# Fitting a nanobody to a MaoC-like protein

The target is a MaoC-like domain-containing protein from Bacillales.

Target sequence: MKYHEIMIDEKFKSASYTVTKEEIMEFASQFDPQYMHIDEEKAKQSMFKGIIASGLHTLCISFKLWTDMNILGEDIIAGTGVNNLKFTKPVYPEDTLYVTAEVIKKTDKTKSGEVTLLLTSYNYDDIQVLQAEISALVSK

Starting nanobody: EVQLQASGGGLVQAGGSLRLSCAASRSISDFLIMGWYRQAPGKQRELVASINYNGYKNYPDSVKGRFAISRDNAENTVYLQMNSLKPEDTAVYYCNTLDADLEEFWGQGTQVTVSS

The two are predicted to dock like this:
Amino acid sequence: MKYHEIMIDEKFKSASYTVTKEEIMEFASQFDPQYMHIDEEKAKQSMFKGIIASGLHTLCISFKLWTDMNILGEDIIAGTGVNNLKFTKPVYPEDTLYVTAEVIKKTDKTKSGEVTLLLTSYNYDDIQVLQAEISALVSK
Amino acid sequence: EVQLQASGGGLVQAGGSLRLSCAASRSISDFLIMGWYRQAPGKQRELVASINYNGYKNYPDSVKGRFAISRDNAENTVYLQMNSLKPEDTAVYYCNTLDADLEEFWGQGTQVTVSS
């Protein structure tokens, strides 16, 4: 979709993604090596009672689910920001996630426009686990 | 302000079974995860079972295949079925919950004693 084809309040819903314990621990070992993400025995003793995903991993999954919808397609020029990122609930192994994206802001520019979407990630019980405002420059 | 009431402990011979109950003062559908811990004299408290809101369960190897956690949302109760009990399972058992605001709640302990 080009900048002028995108309307405020448009909503999109993704397919689903099931996260495994193996990929949680692999991601966190590289990018967020906190004990609740990589150490099963310490995670079991914690209030989480087991391994949970890094919030950064949930963000990566959420971007993948958004990108896979191919709404902007090749009309995307560049990502411009992630703002007001919140990790609202833990994500456990075998949780199935999906996202919604809602167009909340458009800023007209000379040769392009910036679009801001409210990205919200849910588990399959429709419990919100993440929310962020994502923005991108889009071709006219 | 969650109250958890654990019950069902007692004295049992080795090889026997017990079922622990943890009744909550509010809907257990509001909890992210619920679990059972135990503490024997002179030992650290250890997790023996957990169940999250999606039904994902976790057990340490020491009880796997012998213990089973379950929940009944209508009764606001979490159960621990303990089979093939051993003297090493003798401990005070505590139920514990984590709610959506990441607040942790503990029940009072119930004594389990397994005689040889």

The site consists mainly of two stretches of the target, Lys44 to Gly50 and Thr88 to Asp95, both largely loop, with Asn123, Asp125 and Ile127 alongside. Numbering runs sequentially along each chain, without an antibody scheme. Every structure and binding effect here is computed, not measured.

Each mutant is made from, and compared with, the best design so far, called the incumbent.

## The CDR loops at the interface

Q: What happens to predicted affinity when G35E/A100D is introduced into the binder?

A: It falls sharply. In the starting binder, Gly35 of CDR1 grazes target Lys49, and Ala100 of CDR3 rests against target Lys89. Acids beside lysines might seem attractive, but the mutant has no reliably modelled binding position. Glutamate may not fit where glycine sits, though either replacement could be responsible.

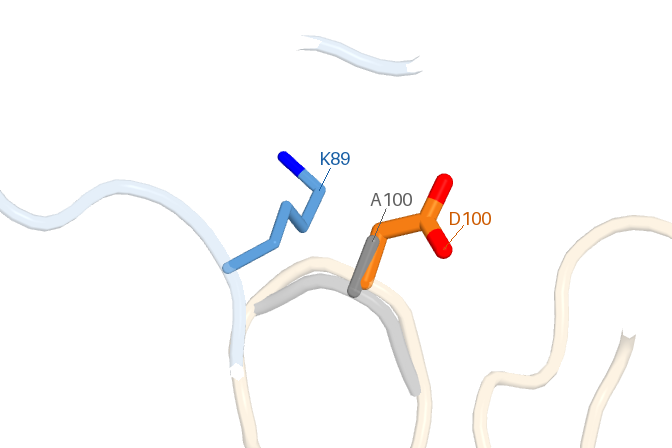
A100D near target Lys89, overlaid on the earlier design's pose, with the old side chain gray, the new one orange and target residues blue. In every panel, a dashed line is a polar contact in that particular model; some don't hold up in repeat predictions, and the text doesn't count them.

Q: Does Y56L/N58M leave predicted affinity intact?

A: No, it drops steeply. In the incumbent's CDR2, Tyr56 lies against target Pro93 and Glu94, and Asn58 against target Lys44. The mutant's placement is too uncertain to read contacts from. Aromatic rings often stack well on proline, so losing the ring is one plausible cost.

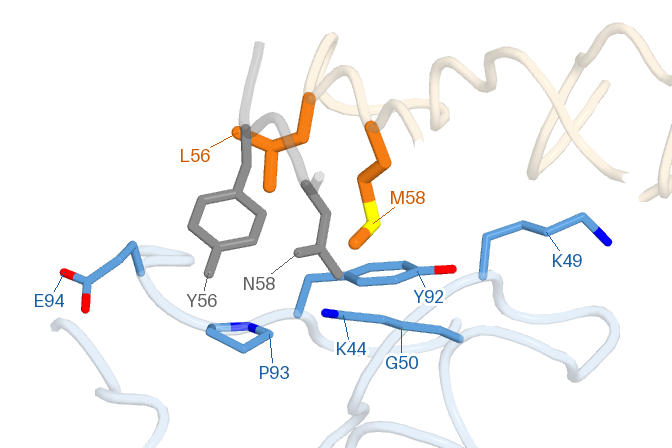
Y56L/N58M with target Lys44, Lys49, Pro93 and Glu94.

Q: How is I33V/Y59D expected to fare against the incumbent?

A: It fares better and becomes the incumbent. In CDR1, Ile33 touches target Phe48, Lys49 and Tyr92, whereas the smaller valine keeps only Lys49. In CDR2, Tyr59 merely brushes target Lys44, while Asp59 hydrogen-bonds to it through the binder's backbone. Binder Asn54 also gains a bond to the backbone of target Pro93. CDR2 may be settling more snugly, but neither replacement can be credited alone.

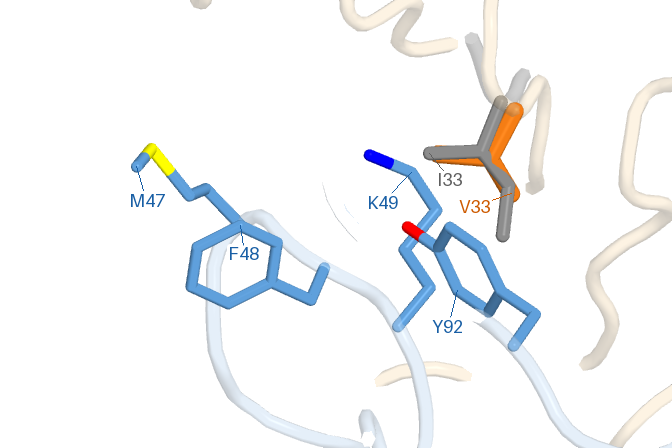
I33V with target Phe48, Lys49 and Tyr92.

Q: What does Y53I/D59N do to computed affinity?

A: Affinity falls. Tyr53 in CDR2 hydrogen-bonds to target Asp95 and Asn123; isoleucine has no polar group to offer and only skims target Asp125 and Ile127. The binder also loses the bonds from position 59 to target Lys44 and from Asn54 to target Pro93. This thinner polar network probably explains the decline.

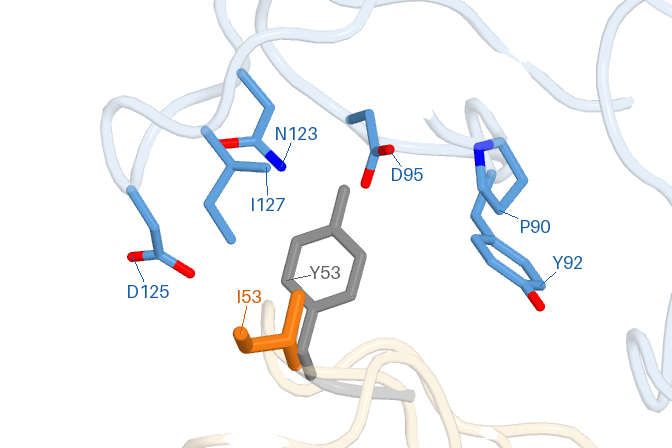
Y53I with target Asp95, Asn123, Asp125 and Ile127.

## Around the target's Lys44 and Lys49

Q: Does predicted affinity survive S50Q/N96Y intact?

A: No, it drops a long way. Ser50 in CDR2 hydrogen-bonds to the backbone of target Lys49, and Asn96 in CDR3 bonds to the same residue. Both also press against it. No dependable complex emerges for the mutant, perhaps because larger side chains crowd the lysine.

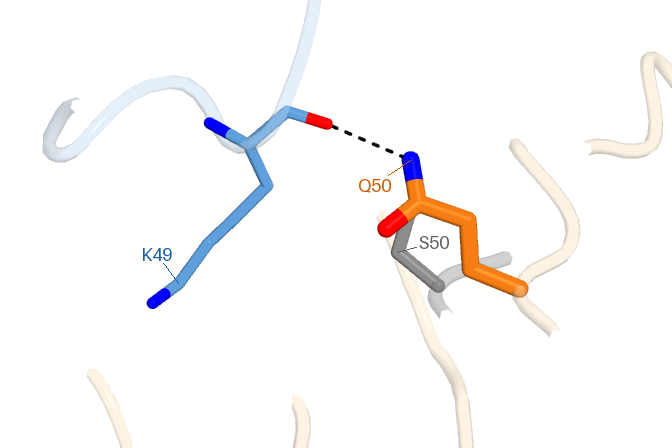
S50Q beside target Lys49.

Q: How does L98F/E104F compare with the incumbent in modelled binding?

A: It fares far worse. In the incumbent's CDR3, Leu98 nestles against target Met47 and Phe48, and Glu104 against Met47. The mutant cannot be placed with confidence. Although this patch is hydrophobic, two rigid rings may be too bulky, or the lost charge may matter.

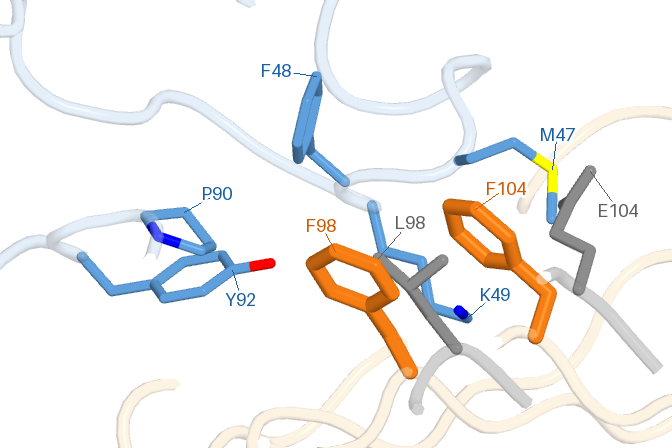
L98F/E104F with target Met47, Phe48 and Lys49.

Q: What happens to predicted affinity with D59Y/A100E?

A: It holds about steady, and the incumbent stays. Binder position 59, a tyrosine again, loses its bond to target Lys44. Glu100 gives up alanine's packing against target Lys89 but keeps the hydrogen bond made by the binder's backbone, which needs no particular side chain. These losses appear minor or offset.

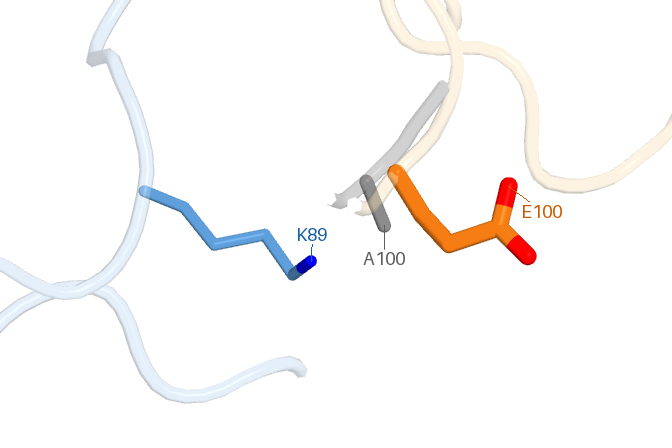
A100E beside target Lys89.

Q: Does N58Y/D59Y preserve computed affinity?

A: No, it drops heavily. Binder Asn58 leans on target Lys44 and hydrogen-bonds to the backbone of Lys49, while binder Asp59 bonds to Lys44. The mutant's contacts cannot be assigned reliably. Since D59Y is tolerated alongside A100E, the bulky ring at 58 is the likelier cause.

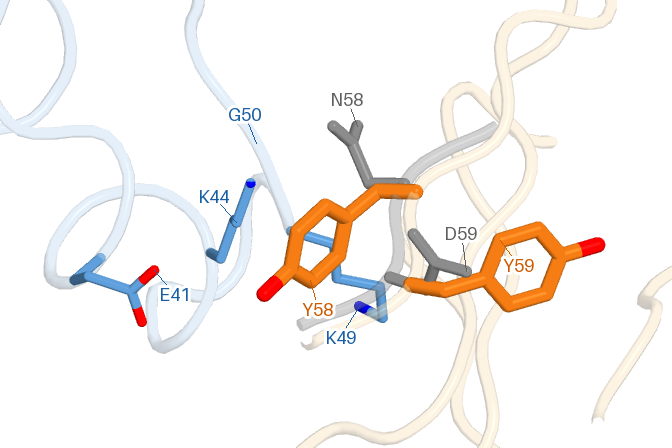
N58Y/D59Y with target Glu41, Lys44, Lys49 and Gly50.

Q: How is Y56Q/N58Q predicted to fare?

A: It fares worse than the incumbent. Binder Gln56 still meets target Glu94 but loses tyrosine's contact with Pro93. Binder Gln58, longer than asparagine, loses the bond to target Lys49 and scarcely meets Lys44. Binder Asn54 also lets go of Pro93, and a new contact between binder Tyr53 and target Tyr92 apparently cannot compensate.

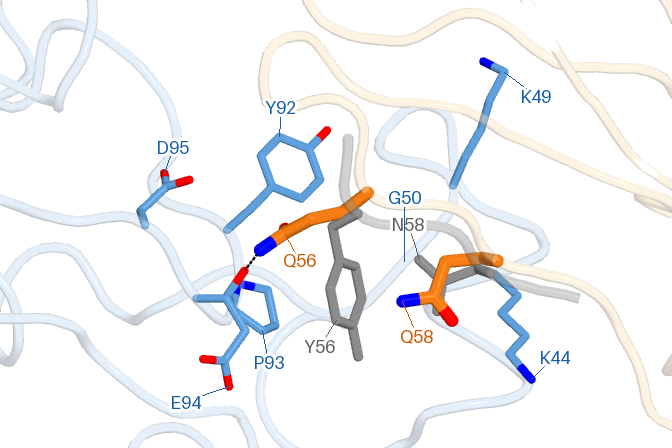
Y56Q/N58Q with target Lys44, Lys49, Pro93 and Glu94.

Q: What becomes of modelled affinity when N96L/T97A enters CDR3?

A: It falls. Leu96 still touches target Lys49 but cannot make asparagine's hydrogen bond, and Ala97 loses threonine's faint contact with it. In the binder's framework, Tyr37 and Leu47 come away from that lysine, and Tyr37 shifts its bond from the backbone of target Ser46 to that of Lys44. Despite new packing by binder Leu32 and Leu98, the lysine seems less well held.

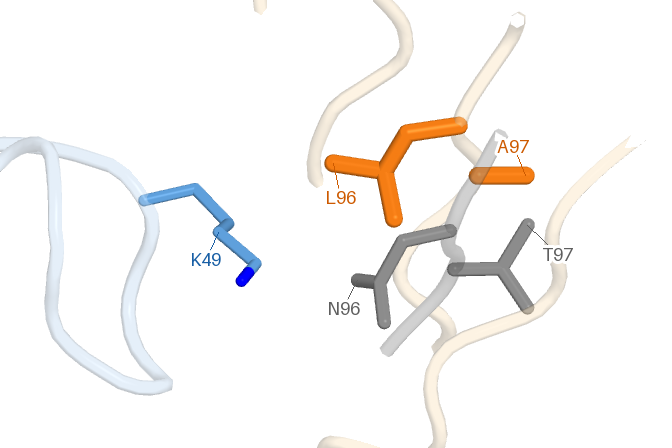
N96L/T97A around target Lys49.

Q: Is predicted affinity intact after S50Q/E104M?

A: No, it drops greatly. The replacements remove the binder's serine that bonds to target Lys49 and its glutamate beside target Met47, and no trustworthy arrangement results. Both mutants containing S50Q do very poorly, suggesting little room at 50, although both also alter CDR3.

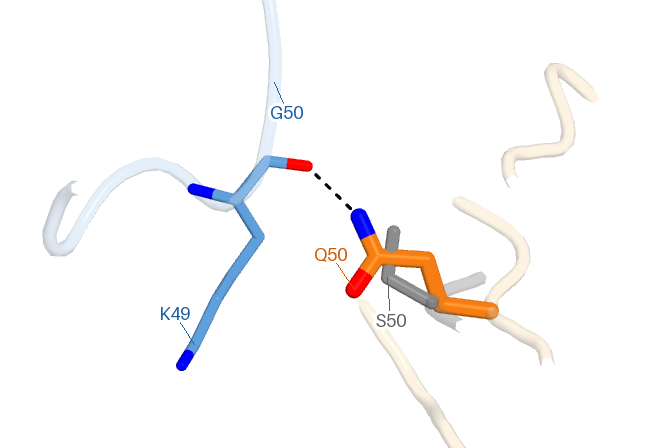
S50Q with target Lys49 and Gly50.

## Along the target's Lys89 to Asp95 stretch

Q: How does N52T/N58T fare in predicted binding?

A: It fares about equally and is not carried forward. In CDR2, Thr52 sits against target Tyr92 as asparagine does. Thr58 keeps contact with target Lys44 but loses the bond to Lys49, while binder Tyr37 gains one to the backbone of Lys44. Compact polar side chains seem acceptable at both positions.

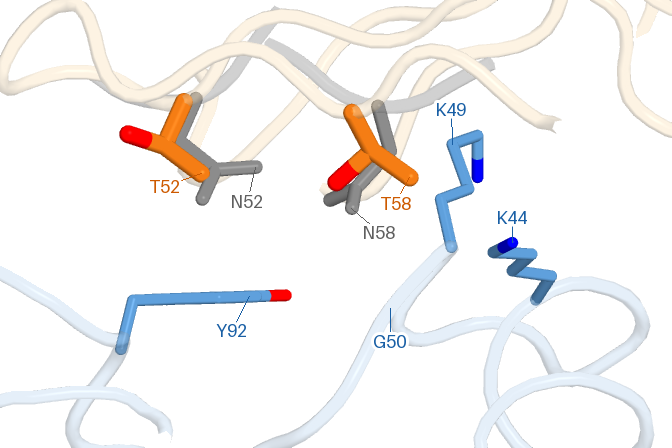
N52T/N58T with target Lys44, Lys49 and Tyr92.

Q: What happens to computed affinity with G35D/N54Y?

A: It plunges. Binder Asn54 hydrogen-bonds to target Asp95 and the backbone of Pro93, a short-range arrangement that tyrosine is unlikely to copy. G35D again puts an acid in place of glycine near target Lys49. With no credible complex for the mutant, either or both could be at fault.

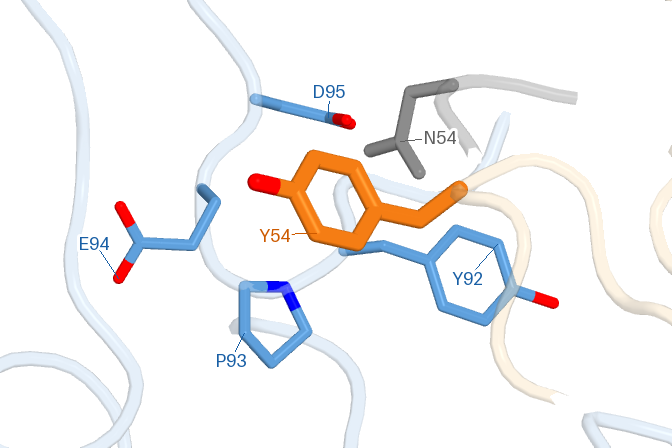
N54Y with target Tyr92, Pro93, Glu94 and Asp95.

Q: Does N52T/Y53H leave predicted affinity unchanged?

A: No, it actually increases, making this mutant the incumbent. Binder Thr52 keeps the contact with target Tyr92. His53 retains tyrosine's hydrogen bond to target Asp95 and trades the one to Asn123 for one to Asp125, while still touching Asn123. Binder Asn54 adds a bond to the backbone of target Glu94. Histidine's ring nitrogens plausibly suit the paired aspartates, though Y53H is not tested alone.

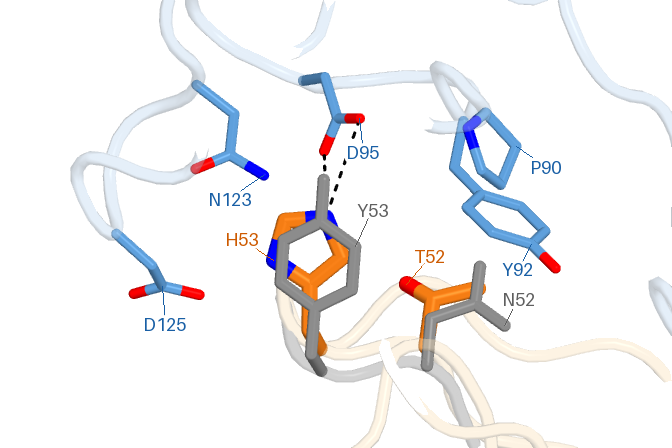
N52T/Y53H with target Tyr92, Asp95, Asn123 and Asp125.

Q: How is Y56E/A100S expected to fare against this incumbent?

A: It fares worse. Binder Ser100 keeps alanine's contacts with target Lys89. Binder Glu56, however, loses target Pro93 and sets a negative charge against Glu94, whose backbone no longer bonds to binder Asn54. The contacts point to position 56 as the likelier cost.

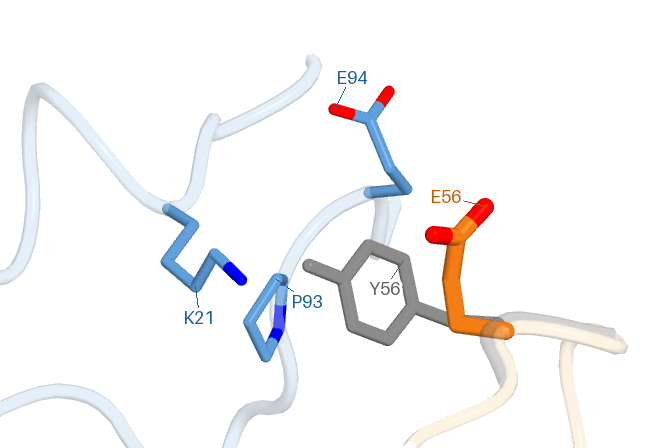
Y56E with target Lys21, Pro93 and Glu94.

Q: What does Y56V/D59S do to predicted affinity?

A: Affinity falls. Binder Val56 reaches target Glu94 but not Pro93, and Ser59 loses the bond to target Lys44. Farther away, binder His53 parts from target Asn123, and binder Glu104 loses a salt bridge to target Lys49. The smaller side chains may let the whole interface shift.

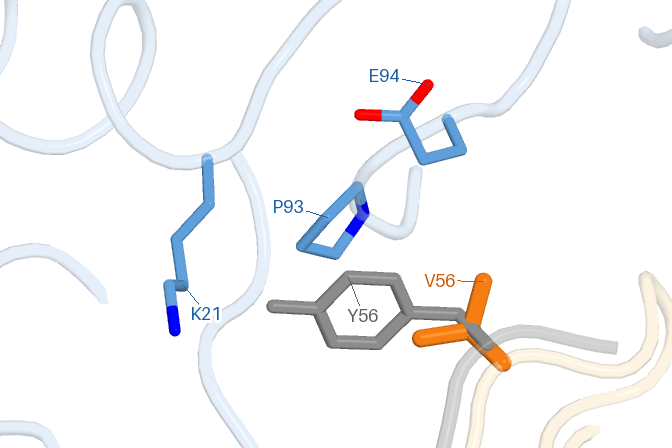
Y56V with target Lys21, Pro93 and Glu94.

Q: Does L32W/D59Y leave modelled affinity unchanged?

A: No, it increases, and the mutant becomes the incumbent. In CDR1, Leu32 rests only on target Pro90, whereas tryptophan spreads across Lys89, Pro90, Tyr92 and Ile127. Binder Tyr59 keeps its backbone bond to target Lys44 this time. Binder Val33 picks up target Phe48, although binder His53 and Ala100 lose some packing. The broad indole ring is the likely benefit, since the other mutants with D59Y bring no gain, but its effect is not isolated.

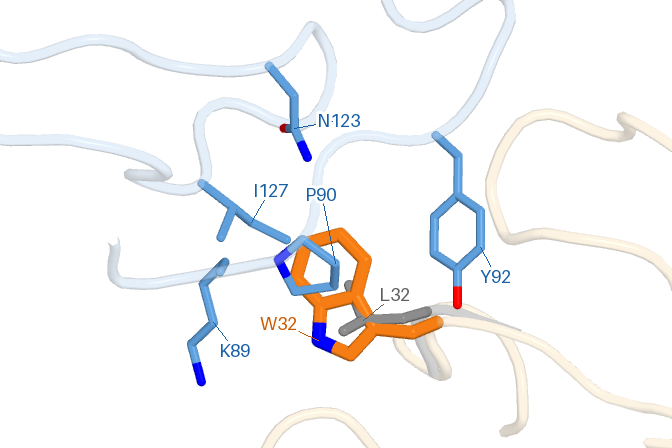
L32W with target Lys89, Pro90, Tyr92 and Ile127.

## The interface as a whole

This last incumbent is the best design overall and is predicted to bind far better than the starting nanobody. It carries L32W/I33V/N52T/Y53H, with position 59 back at its original tyrosine.

Final sequence: EVQLQASGGGLVQAGGSLRLSCAASRSISDFWVMGWYRQAPGKQRELVASITHNGYKNYPDSVKGRFAISRDNAENTVYLQMNSLKPEDTAVYYCNTLDADLEEFWGQGTQVTVSS

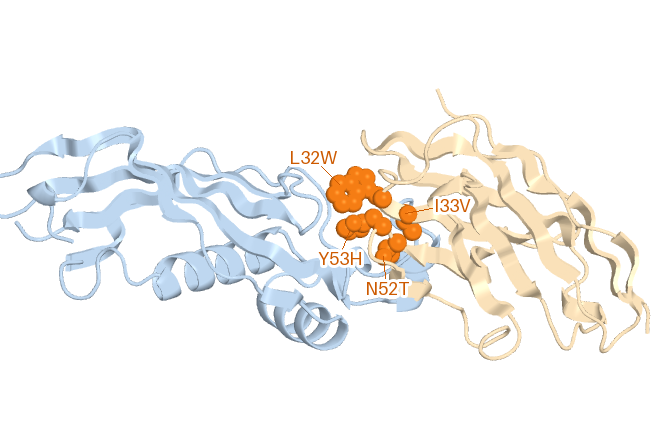
The final complex, with the target pale blue, the binder pale orange and side chains that differ from the start as orange spheres.

The predictions favor a binder that surrounds target Lys49 closely. Binder Ser50, Asn58 and Asn96 supply hydrogen bonds, Glu104 a salt bridge, and Val33, Tyr37 and Leu47 the packing. Nearby, the binder's aliphatic Leu98 covers target Met47 and Phe48.

Along the other stretch, they favor aromatic rings over the prolines: binder Trp32 on target Pro90 and binder Tyr56 on target Pro93. They also favor hydrogen-bond donors, binder His53 and Asn54, facing the target's aspartates. Asparagine or threonine serves at binder positions 52 and 58. Positions 59 and 100 bond through their backbones and appear more permissive.

The predictions argue against acids at binder position 35, bulkier residues at 50, 54 and 58, nonpolar ones at 53 and 96, paired phenylalanines at 98 and 104, and removal of the ring at 56. Each warning is an inference from paired replacements, and the most often repeated is to keep Tyr56.